# Editing a minibinder against a Deinococcus restriction endonuclease

The target was a restriction endonuclease from Deinococcus, possibly one domain of it.

Target sequence: MQLNDQLVTEYKSESQRARIMTEYWVGSHIACPRCQGTLTPLSNNARGADFSCANCTQRFQLKSYRGKSKSKLIGAEYRTTLKTHLSEDAPDLLVLRFQRDLTVNEVIHYRKDDICEHHILPRKPLGPNARRAGWQGCMLDLSSIPGTMIFPLIH

Starting binder: GLEADAREYADALERGEGSSPRQVELLLEAYAEYDANAFPYEVFDRLERRLARARSPEERRRVEQQIRLFEALIAAAEREIEEEFQ

Predicted structure:
Amino acid sequence: MQLNDQLVTEYKSESQRARIMTEYWVGSHIACPRCQGTLTPLSNNARGADFSCANCTQRFQLKSYRGKSKSKLIGAEYRTTLKTHLSEDAPDLLVLRFQRDLTVNEVIHYRKDDICEHHILPRKPLGPNARRAGWQGCMLDLSSIPGTMIFPLIH
Amino acid sequence: GLEADAREYADALERGEGSSPRQVELLLEAYAEYDANAFPYEVFDRLERRLARARSPEERRRVEQQIRLFEALIAAAEREIEEEFQ
């Protein structure tokens, strides 16, 4: 199964193209992993989530990457990521891996209940000479989540 | 912006600067400045376009080396991030 690059012919930025292609693919091919309802895209100002299920209302954040399988993902700003995770409407995580030829290799569902604070690791803040001096990112270390809590959604 | 920074990074790879600690540092800063996948996507796109325009086997080999160099830099940056938690 492949991402559809015909959806993005008008976009110049590869990062915008990748985001559009992967979000469309998920909305078209992935039923809600909790209840099998339809995943509905959220607007760009829906903080911390890319989809919600039309049936059960669970929110989902999509992260995608190209290449070899990995379980340690570079995340966004640490305090915001942690705050979103601890909120009442915290999103589940969908991780999509694809290849240069746009083949989608895997989509993995991680439930919010199985992601703990110790999986959200604070990175060292940027030094004083960086454009965003003091900014602190995170790393999502998913490698310690038990295999029984990892849900592949495609074969 | 993102496109200008990615262009400059790809140009540095063409000059053979991939073993320098500076290139890893720039990548780590780009992860903070942009979505973590956005910057690598933009650099890979530029390198792939160079590859598609290569006119000789020698030019193709040079661009393929730039791609391998960038992949190694990404791995090095990820290792530095992981080492923060040692």

Nothing was measured in a lab: all structures were predicted, and each effect was judged from a model's score for the interface.

## 1. E82P

Binder E82 lay in helix 4 of the starting design, the first reference, which had no reliable pose to read contacts from. The variant ranked worse and also lacked a dependable pose. Proline tends to disrupt helices, which may account for the decline.

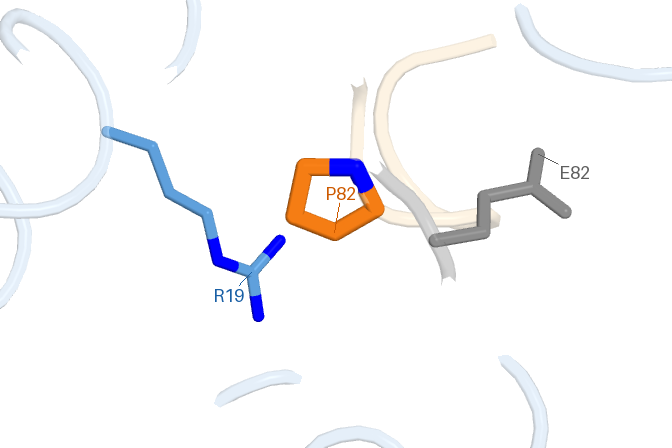
E82P near target R19, with the old binder overlaid on the new pose, the old side chain gray, the new one orange and target residues blue. Throughout, dashed lines are the polar contacts of just the one model drawn; a bond that most other predictions lack is treated as absent in the text.

## 2. N37T

Binder N37, at the start of helix 3, likewise had no assignable contacts. With threonine there, the design was far superior by the score and became the reference. A defined pose emerged, with T37 hydrogen-bonded to the backbone of target S64. This small polar side chain probably helped anchor the helix against a target strand.

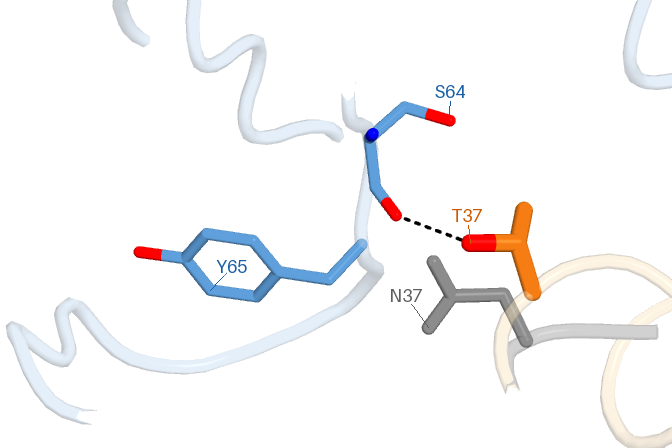
N37T beside target S64 and Y65.

## 3. A32L

In helix 2, binder A32 rested against target W135 and made a backbone hydrogen bond to target R132. Leucine left the binder much less likely to bind, by the model, and no reliable pose remained. The larger side chain presumably crowded a spot where the helix approached the target closely.

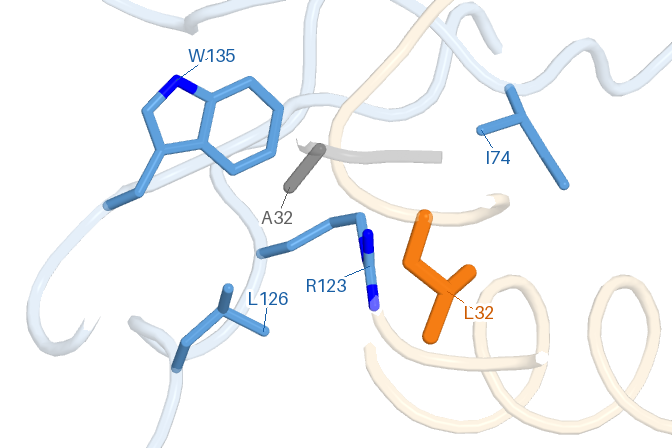
A32L overlaid on the earlier pose, with target I74, R123, L126 and W135.

## 4. R49E

Binder R49 in helix 3 formed a salt bridge with target E14 while sitting near the like-charged target R17. The charge reversal ranked far worse. The model could no longer place the binder with confidence. Facing target E14 with another acid may have contributed, as may losing arginine's support for its own acid-rich helix.

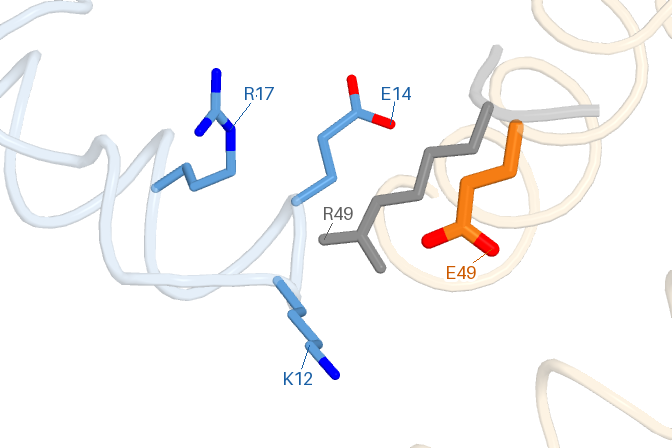
R49E with target K12, E14 and R17.

## 5. Y41E

The ring of binder Y41, in helix 3, lay against A18 and M21 of a target helix. This edit was expected to reduce affinity sharply. No trustworthy pose was found, probably because a charged glutamate could not replace an aromatic ring on that nonpolar patch.

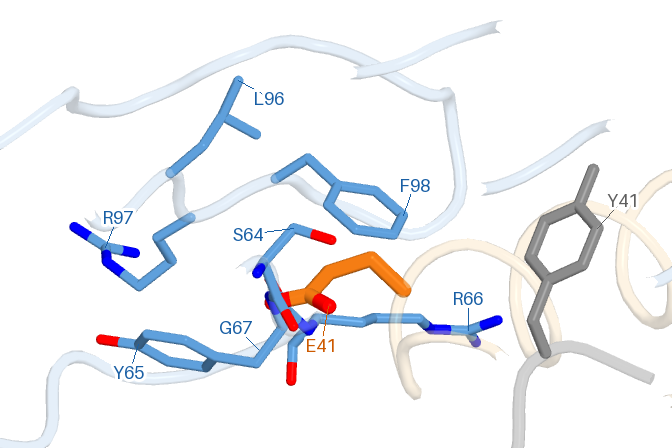
Y41E overlaid on the earlier pose, with target S64, Y65, R66 and F98 among the residues drawn.

## 6. D5A

From helix 1, binder D5 made a salt bridge to R131 in a target loop. The alanine variant proved far inferior by the score and had no settled pose. Alanine cannot pair with arginine, so a well-placed carboxylate here seemed important for holding the binder in position.

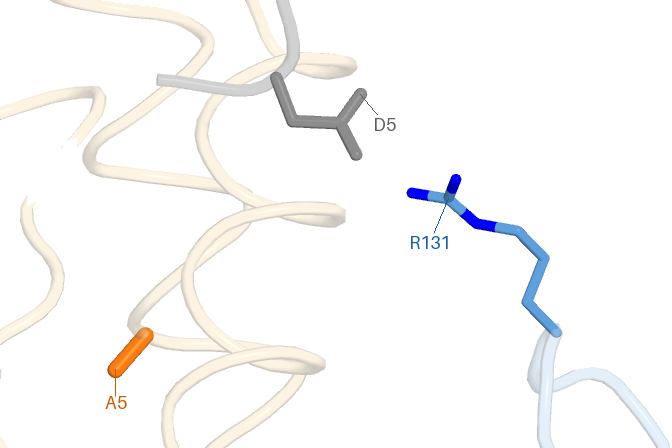
D5A overlaid on the earlier pose, beside target R131.

## 7. L51W

Binder L51 in helix 3 only grazed target R100. Tryptophan ranked far worse, and the docking became uncertain. So slight a contact did not explain the drop, although the bulky ring may have disturbed the binder's own helix packing.

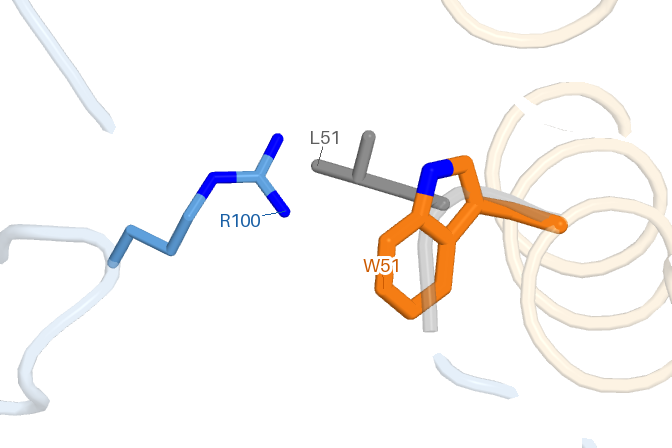
L51W near target R100.

## 8. E33D

Binder E33 in helix 2 leaned on target R132. Shortening it to aspartate made binding much less likely, by the model.

D33 instead packed against target R131 and formed a salt bridge with it. Binder Y41 gained contacts with target E14 and F98, and binder E42 bonded to the target E14 backbone. However, the T37 hydrogen bond disappeared, along with the links from binder L2 to target S15 and binder E64 to target R100. The new pairing apparently came at the cost of better anchors.

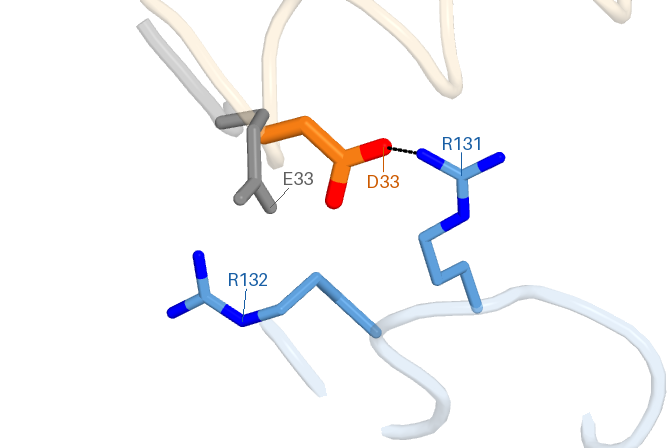
E33D with target R131 and R132.

## 9. E64Y

In helix 4, binder E64 formed a salt bridge with target R100. The tyrosine variant ranked worse.

Y64 found no lasting partner. Binder Y41 and E42 picked up contacts with target E14 and S13, respectively, while the T37 hydrogen bond and the contact between binder L2 and target S15 were lost. Removing the charge pair probably let the binder slip.

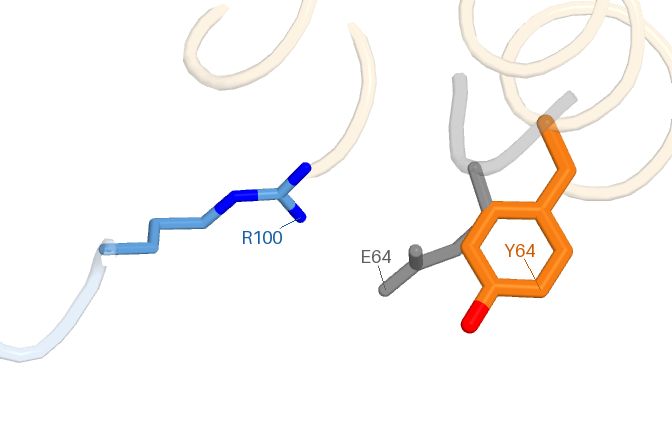
E64Y near target R100.

## 10. E84Q

Near the end of helix 4, binder E84 packed against target R123, formed a salt bridge with it and hydrogen-bonded to the target K124 backbone. Glutamine was expected to reduce affinity greatly, and the pose was no longer reliable. Since glutamine has nearly the same shape, the negative charge was probably what mattered.

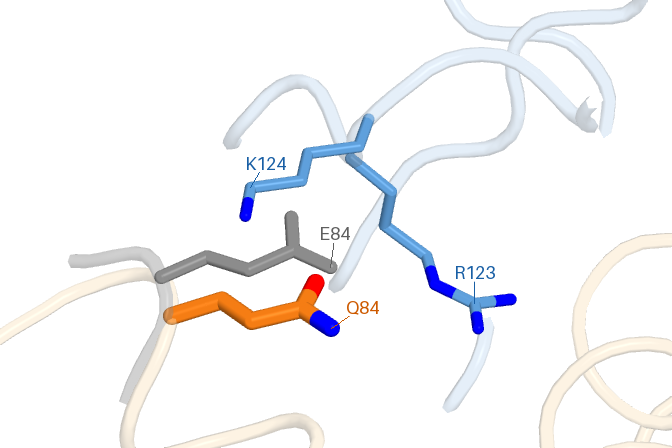
E84Q with target R123 and K124.

## 11. Y41F

This edit removed the hydroxyl from binder Y41, whose ring contacted target A18 and M21. The variant was superior by the score and became the reference, keeping T37. F41 retained both contacts and added target R17 and F98. The purely nonpolar ring likely settled better into this patch, consistent with glutamate's poor showing there.

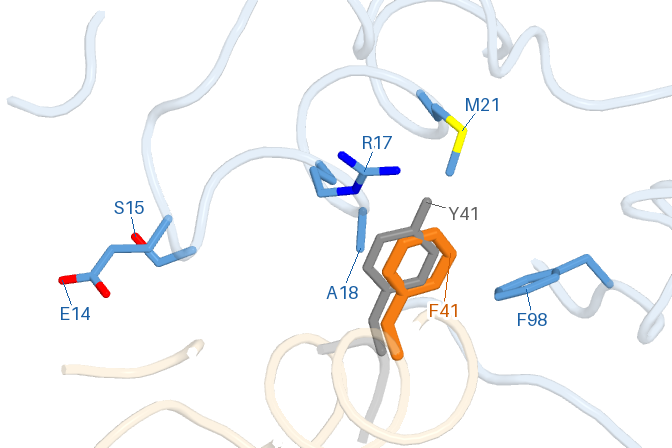
Y41F among target E14, S15, R17, A18, M21 and F98.

## 12. E48D

Binder E48 in helix 3 lay along target R100 and formed a salt bridge with it. By the model, the aspartate variant was far less likely to bind.

D48 paired with target R66 instead. Binder E64 also lost its bridge to target R100, and binder E3 lost contact with target E14. Engaging R100 seemed to require glutamate's reach as well as its charge.

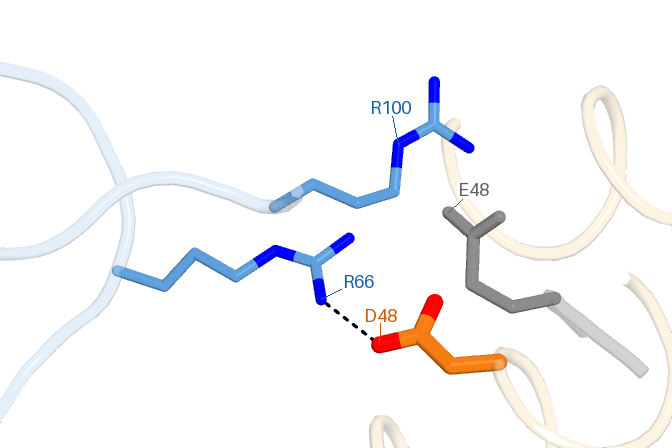
E48D with target R66 and R100.

## 13. L69A

Binder L69 in helix 4 had no persistent contact with the target. Alanine was expected to enhance affinity, and the edit joined T37 and F41 in the reference. A69 made no stable target contact either, so the interface contacts left the gain unexplained. A subtle change in the binder's own packing was one possibility.

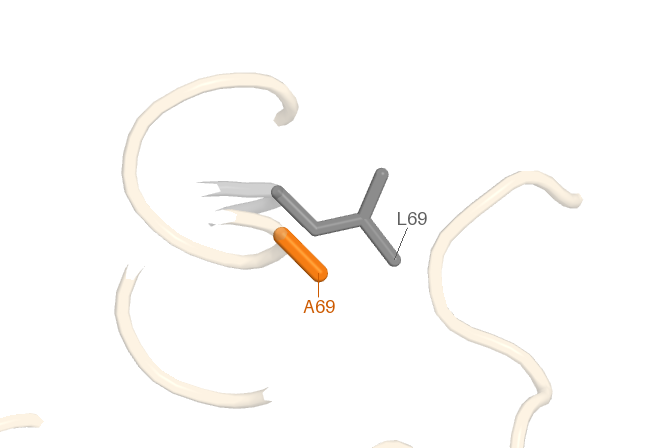
L69A, with no target residue close enough to be drawn.

## 14. D5E

Binder D5, the helix 1 partner of target R131, was lengthened by one methylene. The variant ranked far worse.

E5 kept the salt bridge, but the pose shifted and binder A32 lost its backbone hydrogen bond to target R132. Taken with D5A, this suggested that the position needed both a negative charge and aspartate's short length.

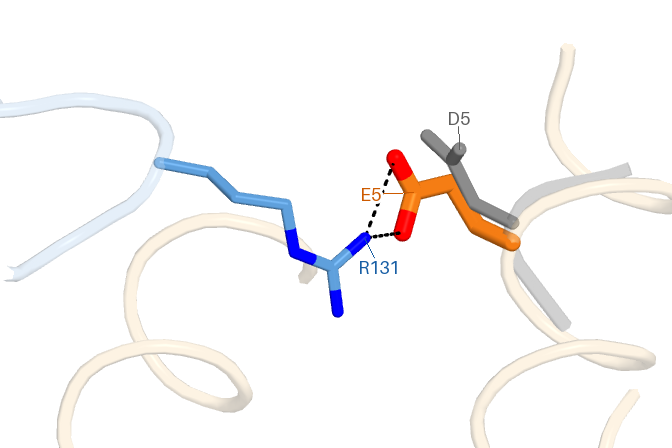
D5E beside target R131, with the old binder overlaid on the new pose.

## 15. E48W

Here binder E48, which packed and paired with target R100, was exchanged for a large neutral ring. The result was far inferior by the score.

W48 still lay against target R100, but without a salt bridge. Binder F41 left target R17 and M21 for E14, binder D45 came up against that same acidic residue, and binder T37 stopped packing against target S64. As with E48D, losing the charge pair with R100 probably unsettled the interface.

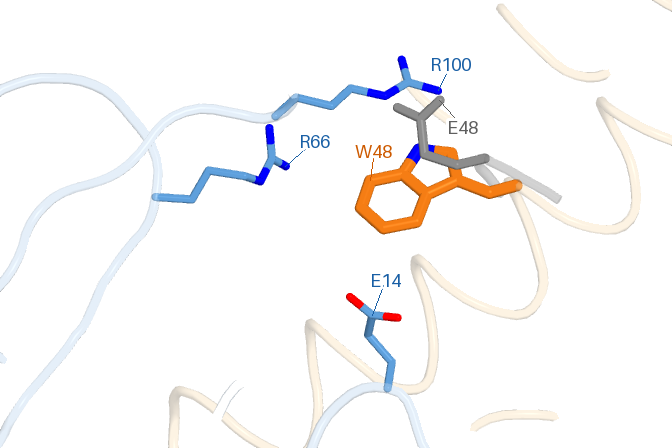
E48W with target E14, R66 and R100.

## 16. R49A

In this reference, binder R49 in helix 3 showed only a seemingly unfavorable proximity to target R17. Alanine ranked worse.

A49 had no consistent target contact, so relieving the repulsion brought no net benefit. The contacts did not explain this. Since both replacements fared worse, arginine may have helped stabilize the binder itself.

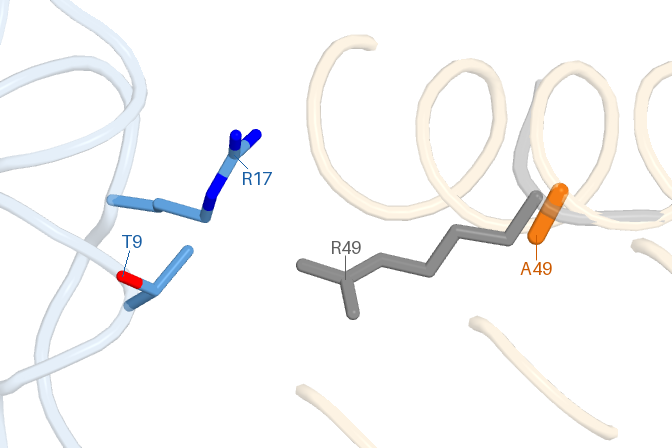
R49A near target T9 and R17.

## The final design

The best design carried N37T, Y41F and L69A. It ranked far better than the start, and its interface was predicted with confidence.

Final binder: GLEADAREYADALERGEGSSPRQVELLLEAYAEYDATAFPFEVFDRLERRLARARSPEERRRVEQQIRAFEALIAAAEREIEEEFQ

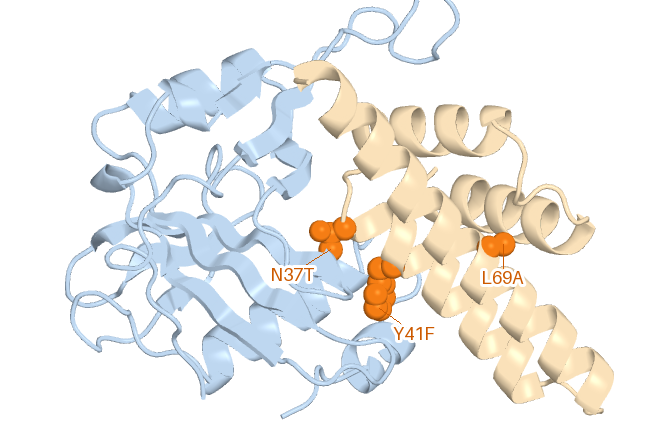
The final complex, with the target pale blue, the binder pale orange and the side chains that differ from the start as orange spheres.

## What this target wants from a binder

The predictions favored acidic side chains of the right length facing the target's arginines: binder D5 for target R131, binder E48 and E64 for target R100, and binder E84 for target R123. Binder E33 was also preferred to aspartate beside target R132.

Among these charges, the model favored a small alanine at binder position 32 against target W135, threonine at 37 for the target S64 backbone, and phenylalanine at 41 on target A18 and M21. Alanine at 69 and arginine at 49 were preferred for less evident reasons.

The final model held further contacts that no variant tested. Binder Y31, A36 and I81 covered target I74, and binder F85 lay on target L121, P122, R123 and M139. Binder E42 and D45 paired with target R17, binder E71 with target R66, and binder E78 with target K70.

The predictions argued against extra bulk at binder positions 32 and 51, a charge at 41, proline at 82, and neutralizing the acids tested. Even swapping aspartate and glutamate was heavily penalized at 5, 33 and 48, although each of those variants still made a salt bridge.